The target was a DUF5830 family protein from Halomarina.

Target sequence: MSDETVELGVQLLERLEHEELSLAEVVDRLETITSDPTTTRTILDTAEKRGIVDREDGIIRPTGGRFLRFQSEVVEKKGDFTCRRCGASISTGYFMRLQAGEHGPFGSSCIRKVTGRES

Starting binder sequence: NKLSREEIREISEEMLKFYEKVLPKEWVEELSEKLKNLESLEELLAFIKSNSPSGSGFRRKIRDKIKERLQ

Backbone model:
């Protein structure tokens, strides 16, 4: 279990803009970072204990309010990438600049969907 | 186009094993209570939509097991 990966996951949850998420939606977002069950459990436990998410009757609510500033905290790179959300091949990858590191790549629409900025 | 209560229970137990791997214990306890109360295919499918991640193959595996029992 990597402390760096756990922090990346917690920081992703801290930046979510959703008012609420289903359990499936939360885990899907963490699966863009890790497929390891123990790491996923540790991220969720840590985030809840730090007050970054609340859980009520099966609903998960991000409480951080520290939304990404897309102009300064999202980095665009040209290359040959596979989107971590949808698995599509992309020539432009978007990466979140989190304190623990960069997380990506995503397509432009997928990074908005992951973070909850799709309005 | 219906599952028996026994069949719903079997699928629920498999889902619970997945949750025990990936979720904090208190979250699993809450889900376990909800799973105990599922009584119909409609309720099971609604639960799966909200509680089964789509990107890991878990949702597909559970849906395949439902289809197998509906044959």
């Amino acid at each position: 279990m990597s402390d760096e990966t756990v922090e990346l996951g917690v920081q992703l949850l801290e930046r979510l803009e959703h008012e609420e998420l289903s359990l499936a939606e939360v885990v899907d977002r963490l699966e863009t970072i890790t497929s390891d069950p123990t790491t996923t459990r540790t991220i969720l436990d840590t985030a809840e204990k730090r007050g970054i998410v609340d859980r009520e009757d099966g609903i998960i609510r991000p409480t951080g309010g520290r939304f990404l500033r897309f102009q300064s905290e999202v980095v665009e790179k040209k290359g040959d990438f596979t989107c971590r959300r949808c698995g599509a091949s992309i020539s432009t990858g978007y990466f979140m600049r989190l304190q623990a590191g960069e997380h990506g790549p995503f397509g432009s629409s997928c990074i908005r969907k992951v973070t909850g900025r799709e309005s | 186009n219906k599952l028996s209560r026994e069949e719903i229970r079997e699928i629920s137990e498999e889902m619970l094993k997945f949750y025990e791997k990936v979720l904090p214990k208190e979250w699993v306890e809450e889900l376990s209570e909800k799973l105990k109360n599922l009584e119909s295919l409609e309720e099971l499918l609604a639960f799966i939509k909200s509680n089964s991640p789509s990107g890991s193959g878990f949702r597909r595996k559970i849906r395949d097991k439902i289809k197998e029992r509906l044959q």

Every structure and every outcome below is a structure prediction model's opinion of the interface; none was measured in a laboratory.

### Mutant 1: E30Q

E30Q exchanged a negatively charged side chain for a neutral one of similar size. In the starting design, the binder's Glu30, on helix 2, formed a salt bridge with the target's Arg55. Its side chain also hydrogen-bonded to the backbone of the target's Asp57 and Gly58, although it lay close to the like charge of Asp57. The mutation was predicted to be severely harmful, and the starting design remained the incumbent. The model no longer placed the binder with confidence, so no new contacts could be read. Glutamine has no charge to pair with Arg55, which probably contributed.

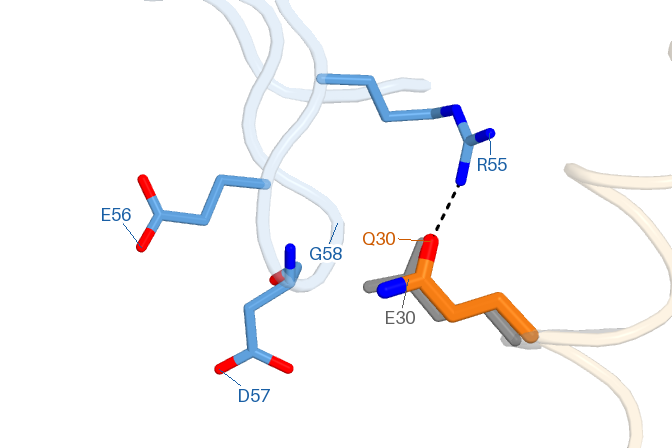
Close-up of E30Q near the target's Arg55, Asp57 and Gly58, with the old side chain in gray, the new one in orange and target residues in blue. In every panel, a dashed line is a polar contact in that particular model; the text counts only contacts that most of the models share.

### Mutant 2: E30D + K49L + N51H + S54D

E30D shortened the acidic side chain facing the target's Arg55. The other mutations lay on or just after helix 3. The binder's Lys49 made only slight contact with the target's Ala24, Asn51 rested against Leu23, and Ser54 hydrogen-bonded to Asp28 through both its backbone and its side chain. Together the mutations were predicted to be highly damaging, and the incumbent stayed. The binding pose became unreliable. S54D set a negative charge beside the target's acidic Asp28, a likely source of repulsion, but the mutations cannot be separated.

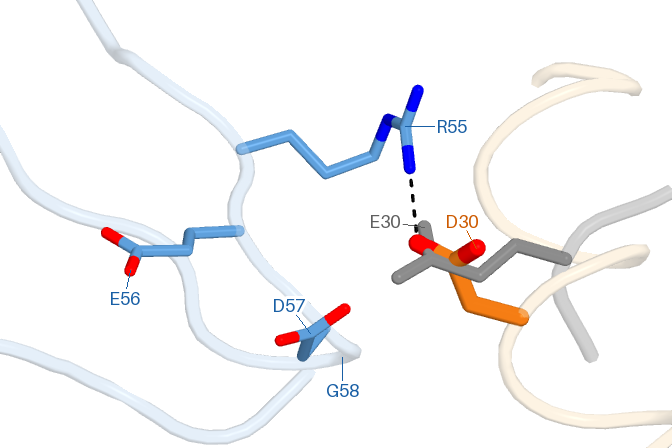
Close-up of E30D near the target's Arg55, Asp57 and Gly58.

### Mutant 3: K21E + E26Q + S50K + P53M

On the binder's helix 1, Lys21 hydrogen-bonded to the target's Arg41 through its backbone. Glu26, on helix 2, sat near the like charge of Asp45. Ser50, on helix 3, made backbone hydrogen bonds to Ser22, Leu23 and Ala24, and Pro53, in the following loop, packed against Val27. With all four replaced, the modelled interface deteriorated drastically, and the incumbent was kept. No trustworthy arrangement remained from which to assign new contacts. S50K put a long, charged side chain where a small one had fitted close to the target, which may have been disruptive, though no single mutation can be blamed.

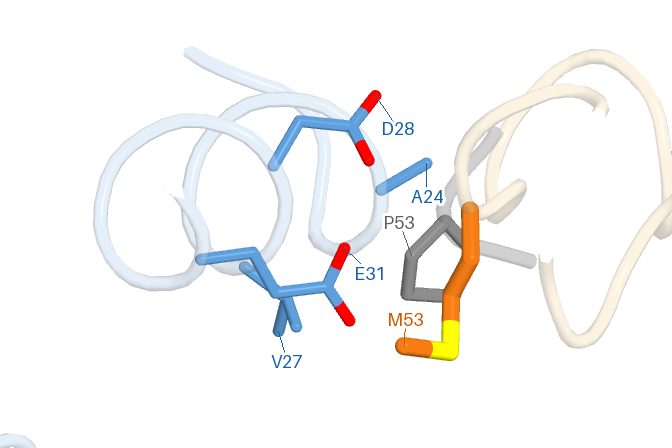
Close-up of P53M near the target's Ala24, Val27, Asp28 and Glu31, with the mutant laid onto the earlier design's pose.

### Mutant 4: Y19F + E26R + E30D

The binder's Tyr19, on helix 1, only grazed the target's Leu23. On helix 2, Glu26 lay near Asp45, while Glu30 held its salt bridge to Arg55 and its hydrogen bonds to the Asp57 and Gly58 backbone. This combination was predicted to be harmful, by a clear but not extreme margin, and was not carried forward. Arg26 gained a salt bridge with the target's Glu48, and Asp30 kept the one with Arg55. However, Asp30 lost the backbone hydrogen bonds, and the binder's Lys34 lost its salt bridge with Asp57. Aspartate's shorter reach may explain part of the loss.

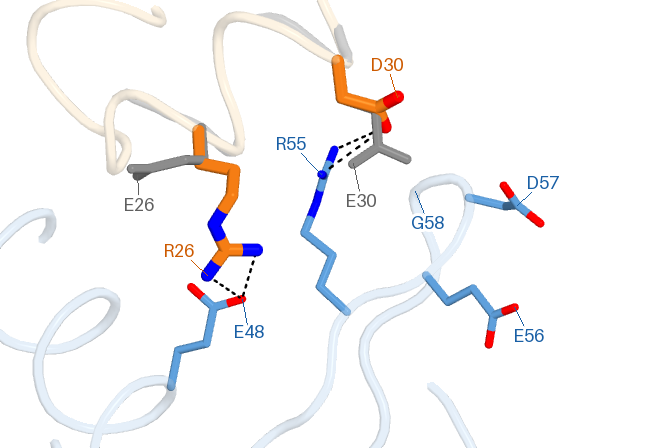
Close-up of E26R and E30D near the target's Glu48, Arg55, Asp57 and Gly58.

### Mutant 5: P53F

P53F placed a large aromatic ring in the loop after helix 3, where the binder's Pro53 had packed on the target's Val27. As a single change to the starting design, it was predicted to be severely damaging, and the incumbent was retained. The model gave no dependable pose, so it is unknown whether the ring could have reached Val27. The contacts do not explain the result.

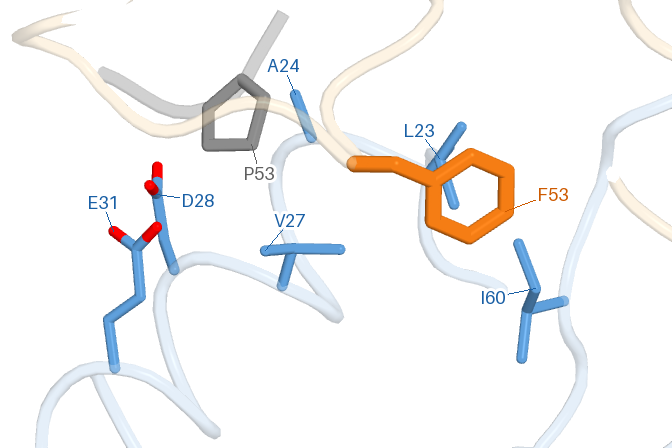
Close-up of P53F near the target's Ala24, Val27 and Asp28, with the mutant laid onto the earlier design's pose.

### Mutant 6: V22Y + L45E + E68K

The binder's Val22, at the end of helix 1, packed on the target's Pro37 and shared a backbone-to-backbone hydrogen bond with Arg41. Leu45, on helix 3, and Glu68, on helix 4, had no steady contact with the target. The trio was predicted to be advantageous and became the new incumbent. Tyr22 kept the backbone bond and packed on Val27 and Thr40 as well as Pro37, while Glu30 lost its hydrogen bond to the Asp57 backbone. The larger aromatic side chain probably covered more of the surface, but L45E and E68K may also have contributed, despite touching nothing on the target.

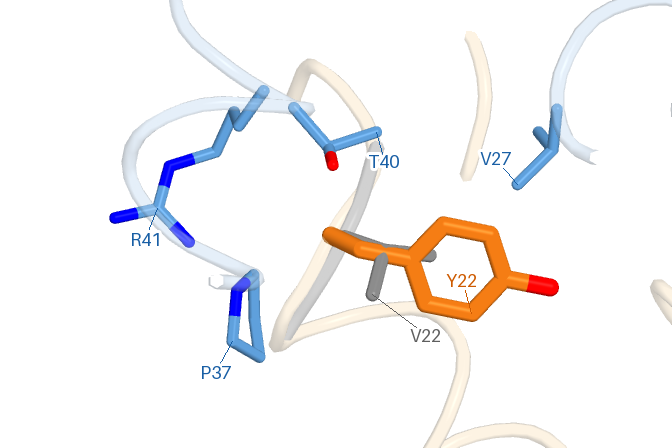
Close-up of V22Y near the target's Val27, Pro37, Thr40 and Arg41.

### Mutant 7: Y22F

Y22F removed only the hydroxyl group from the incumbent's Tyr22, which packed on the target's Val27, Pro37 and Thr40. The modelled interface improved again, and Phe22 was carried forward. The ring kept the same packing and the same backbone bond to Arg41. Elsewhere, the binder's Pro24 came to rest on Arg41, and Glu30 regained its hydrogen bond to the Asp57 backbone. The hydroxyl had no listed hydrogen bond to lose, and a purely nonpolar ring may have suited this packing slightly better.

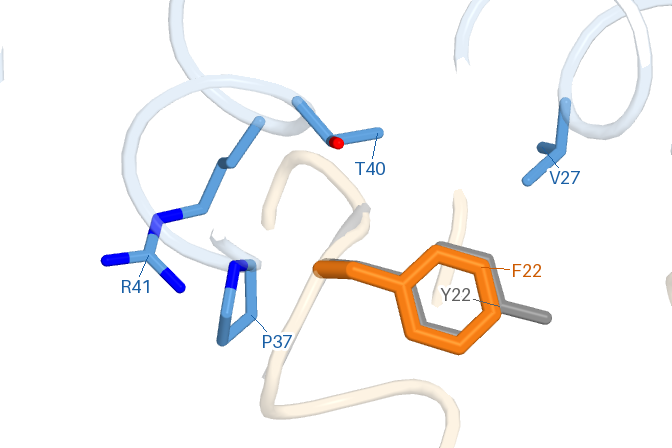
Close-up of Y22F near the target's Val27, Pro37, Thr40 and Arg41.

### Mutant 8: E30M

E30M replaced the acid on helix 2 with a flexible, uncharged, hydrophobic side chain. In the incumbent, the binder's Glu30 still paired with the target's Arg55 and hydrogen-bonded to the nearby backbone. The mutation was predicted to be profoundly harmful, and Glu30 stayed. The binder settled in a different pose, with Met30 packed against Leu23, Ala24 and Val27. Methionine cannot form a salt bridge with Arg55, and losing that anchor may have favoured the shift.

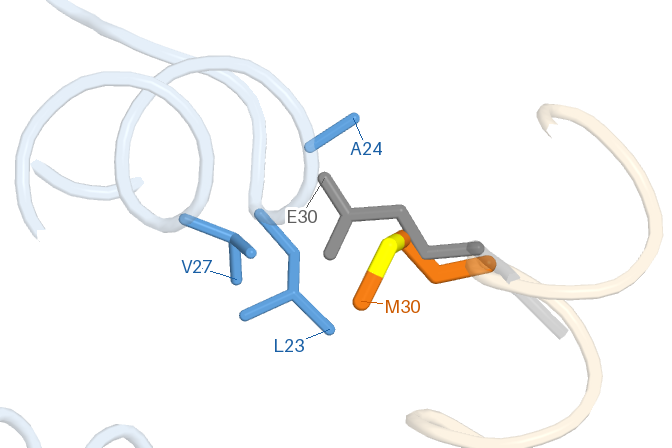
Close-up of E30M near the target's Leu23, Ala24 and Val27, with the old binder laid onto the new pose.

### Mutant 9: L23V + W27V + P53L + S54P

The binder's Leu23, in the loop after helix 1, packed on the target's own Leu23. Trp27, on helix 2, covered Leu23, Leu44, Glu48, Arg55 and Ile60, and its side chain hydrogen-bonded to Glu48. Pro53 packed on Val27, and Ser54 hydrogen-bonded to Asp28. The combination was predicted to be extremely damaging, so none of it was kept. The model could not settle on a pose. W27V gave up a broad aromatic surface and a hydrogen-bonding group, a plausible major loss, although the other mutations may have shared in the effect.

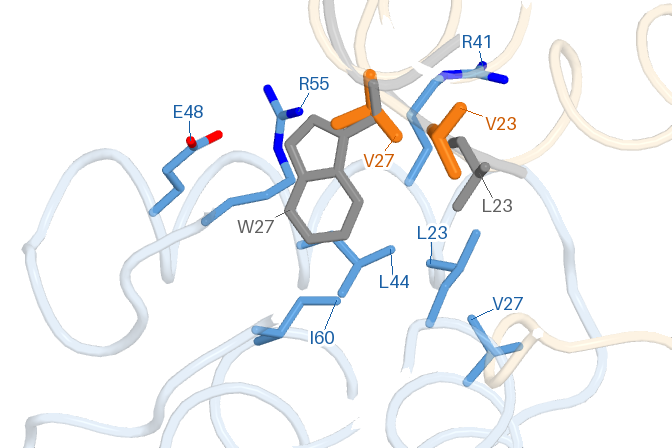
Close-up of L23V and W27V near the target's Leu23, Leu44, Glu48, Arg55 and Ile60, with the mutant laid onto the earlier design's pose.

### Mutant 10: F22Y + S52V + P53F + R69A

F22Y restored the hydroxyl on the ring that packed on the target's Val27, Pro37 and Thr40. In the loop after helix 3, the binder's Ser52 lightly touched Ala24 and Pro53 packed on Val27. Arg69, on helix 4, had no steady target contact. Together these mutations were predicted to be helpful, and all were carried into the new incumbent. Tyr22 still packed on Pro37 and Thr40 but no longer on Val27, which Phe53 now covered. Pro24 lost its contact with Arg41. Phe53 offered a larger nonpolar surface to Val27, yet the contacts do not show which mutation brought the gain, or why P53F fared differently here than alone in the starting design.

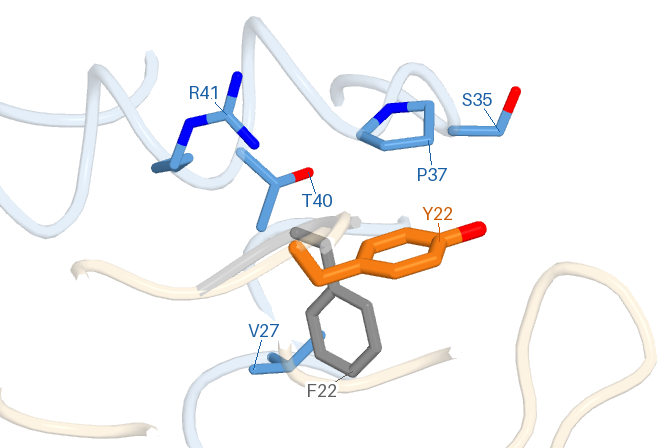
Close-up of F22Y near the target's Val27, Pro37, Thr40 and Arg41.

### Mutant 11: S50T + N51F + V52M

These neighbouring mutations spanned the end of helix 3 and the start of the next loop. The binder's Ser50 made backbone hydrogen bonds to the target's Ser22, Leu23 and Ala24, whereas Asn51 and Val52 made only marginal contacts. The modelled interface deteriorated plainly, and the incumbent was unchanged. Phe51 gained packing on Leu23 and Gly58, but Thr50 lost its backbone bond to Leu23. On helix 2, Glu30 and Lys34 lost hydrogen bonds to the target's backbone, and Leu31 lost its packing on Leu23. The bulkier side chains may have disturbed these close contacts.

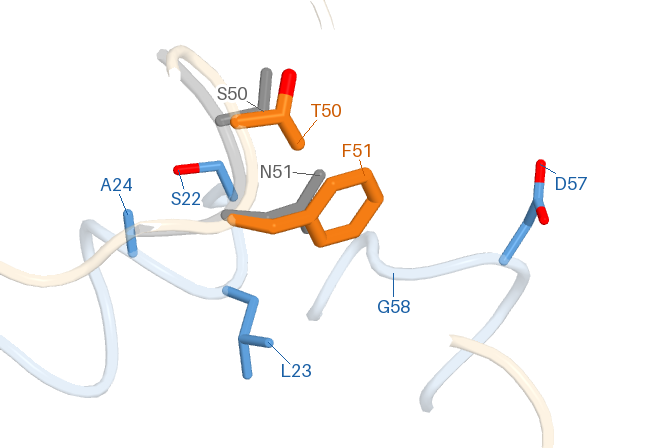
Close-up of S50T and N51F near the target's Ser22, Leu23, Ala24 and Gly58.

### Mutant 12: E20Q + L23I + S54K

The binder's Glu20, on helix 1, made slight contact with the target's Arg41. Leu23 packed on the target's Leu23, and Ser54 hydrogen-bonded to Asp28 through backbone and side chain. The combination was predicted to be severely harmful and was dropped. Ile23 gained packing on Leu44, and Phe53 gained packing on Ala24. Lys54 kept only the backbone hydrogen bond while packing on Asp28, and Lys34 lost its salt bridge with Asp57. Losing those polar contacts may have mattered, but they do not fully account for so large a decline.

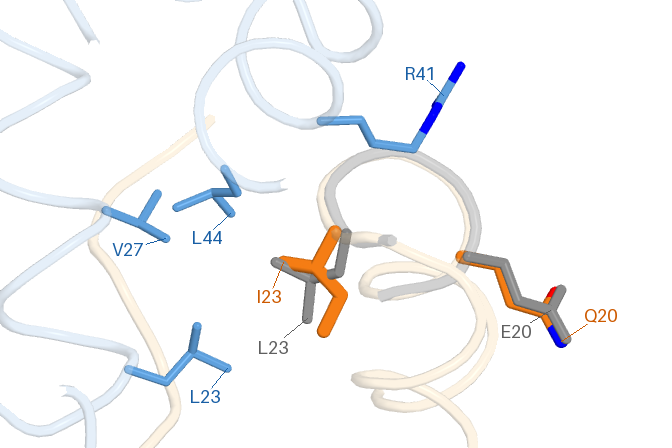
Close-up of E20Q and L23I near the target's Leu23, Arg41 and Leu44.

### Mutant 13: K21E

K21E reversed the charge at the binder's position 21, near the end of helix 1, where Lys21 met the target's Arg41 through a backbone hydrogen bond. The mutation was predicted to be tolerated, with essentially no change, and Lys21 remained in the incumbent. Glu21 kept the backbone bond and also packed on Pro37. Because the main contact came from the backbone, the side chain's charge was probably of little consequence here.

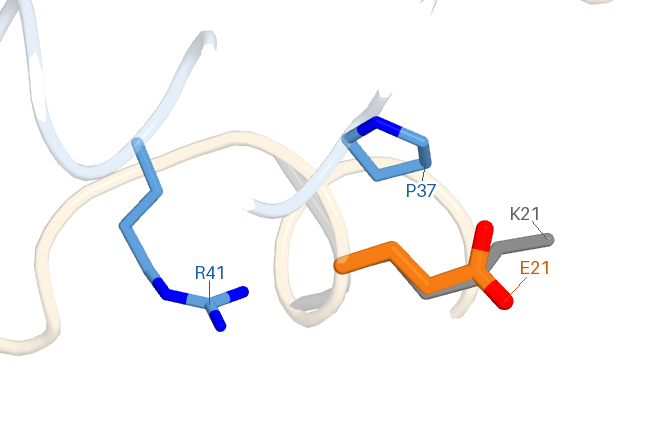
Close-up of K21E near the target's Pro37 and Arg41.

### Mutant 14: E20A + L23K + E30D + F53I

This mutant trimmed the binder's Glu20, which barely met the target's Arg41, and put a charged lysine at position 23, where leucine packed on the target's Leu23. It also shortened Glu30, the partner of Arg55, and replaced the aromatic Phe53 that packed on Val27. The set was predicted to be gravely damaging, and the incumbent survived. No reliable pose emerged. L23K placed a charge in a hydrophobic contact, which was probably unfavourable, but the share of each mutation remains unknown.

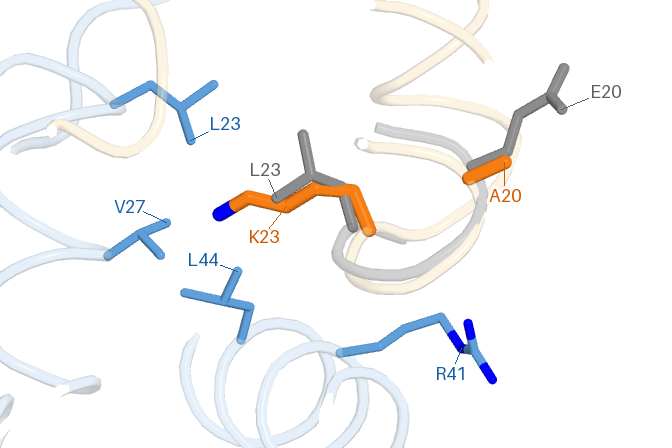
Close-up of E20A and L23K near the target's Leu23, Arg41 and Leu44, with the mutant laid onto the earlier design's pose.

### Mutant 15: K21R + K49F + F53L

K21R preserved the positive charge at the binder's backbone contact with the target's Arg41. K49F put an aromatic ring on helix 3 where lysine had only brushed Ala24, and F53L removed the ring packed on Val27. The modelled interface deteriorated sharply, and all three mutations were discarded. The model found no convincing pose. Leucine offers Val27 a smaller surface than phenylalanine, a possible factor, but the contacts cannot separate it from the other changes.

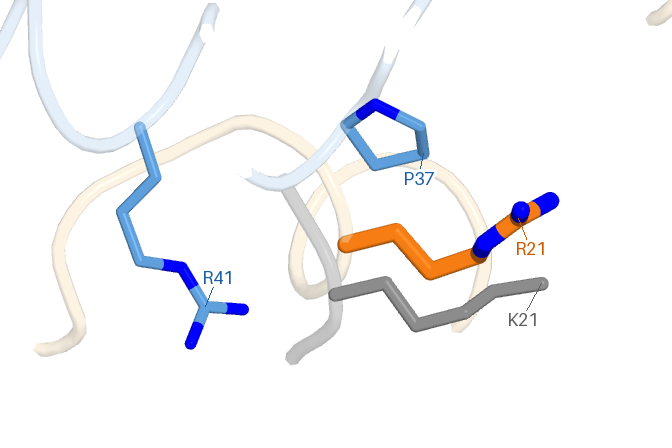
Close-up of K21R near the target's Pro37 and Arg41.

### Mutant 16: N51F + V52L + S54N

The binder's Asn51 and Val52 made light contacts around the target's Leu23 and Ala24, while Ser54 hydrogen-bonded to Asp28 through backbone and side chain. Their joint replacement was predicted to be severely harmful, leaving the incumbent in place. Phe51 only skimmed Ala24, Leu52 had no steady contact, and Asn54 kept just a faint touch on Asp28. Ser50 also lost its backbone bonding to Leu23. The larger side chain at position 54 may have fitted less well beside Asp28, though the mutations acted together.

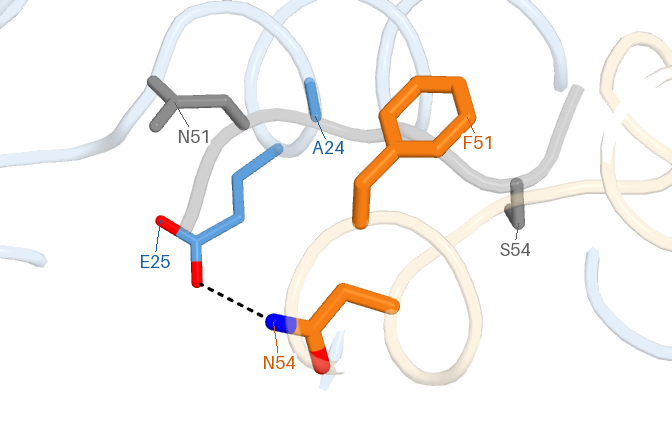
Close-up of N51F and S54N near the target's Ala24 and Glu25, with the old binder laid onto the new pose.

### The best design and what the target favoured

The overall best was the mutant that introduced F22Y + S52V + P53F + R69A, which also carried L45E and E68K from earlier. It was predicted to be far better than the starting design.

Final binder sequence: NKLSREEIREISEEMLKFYEKYLPKEWVEELSEKLKNLESLEELEAFIKSNVFSGSGFRRKIRDKIKKALQ

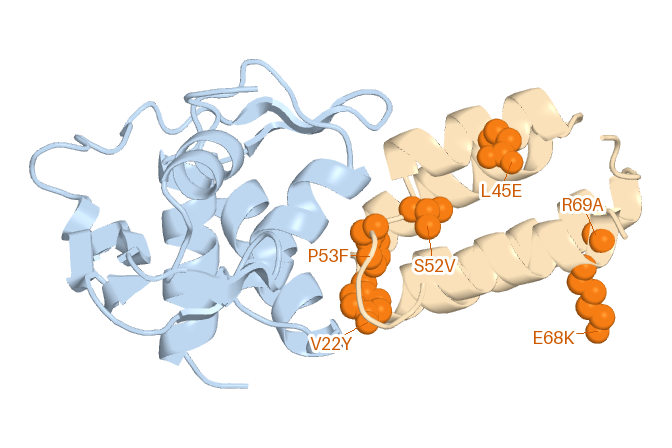
The whole final complex, with the target in pale blue, the binder in pale orange and the side chains that differ from the start as orange spheres.

The predictions favoured glutamate at binder position 30, facing the target's Arg55. Neutral glutamine and methionine each failed alone, while aspartate appeared only in losing combinations. Position 22 favoured a large aromatic ring against Pro37 and Thr40. Phenylalanine beat tyrosine in the one direct comparison, but tyrosine returned in the best design alongside other mutations, so the choice between them remains open.

Trp27 formed the broad hydrophobic centre of the interface, and the predictions favour keeping it, although its only replacement came in a combination. Leu23 belonged to the same nonpolar region, and none of its substitutions appeared in an improved mutant. Lys34 suited the acidic Asp57.

Around the target's Asp28, a small, polar Ser54 was favoured. Aspartate, proline, lysine and asparagine there all accompanied severe losses, never in isolation. Ser50 likewise seemed best left small, close to the target's backbone. At position 53, phenylalanine worked only within the later combination and failed alone in the starting design, so its value depended on context; methionine, leucine and isoleucine appeared only in losing mixtures. Position 21 was more permissive, since its contact ran through the backbone, and glutamate was tolerated there.

The predictions therefore favour an acid for Arg55, an aromatic ring over Pro37 and Thr40, a tryptophan at the hydrophobic centre and a small polar residue beside Asp28. They advise against removing the charge at position 30, and suggest caution with bulky or charged replacements along the tight stretch from position 50 to 54.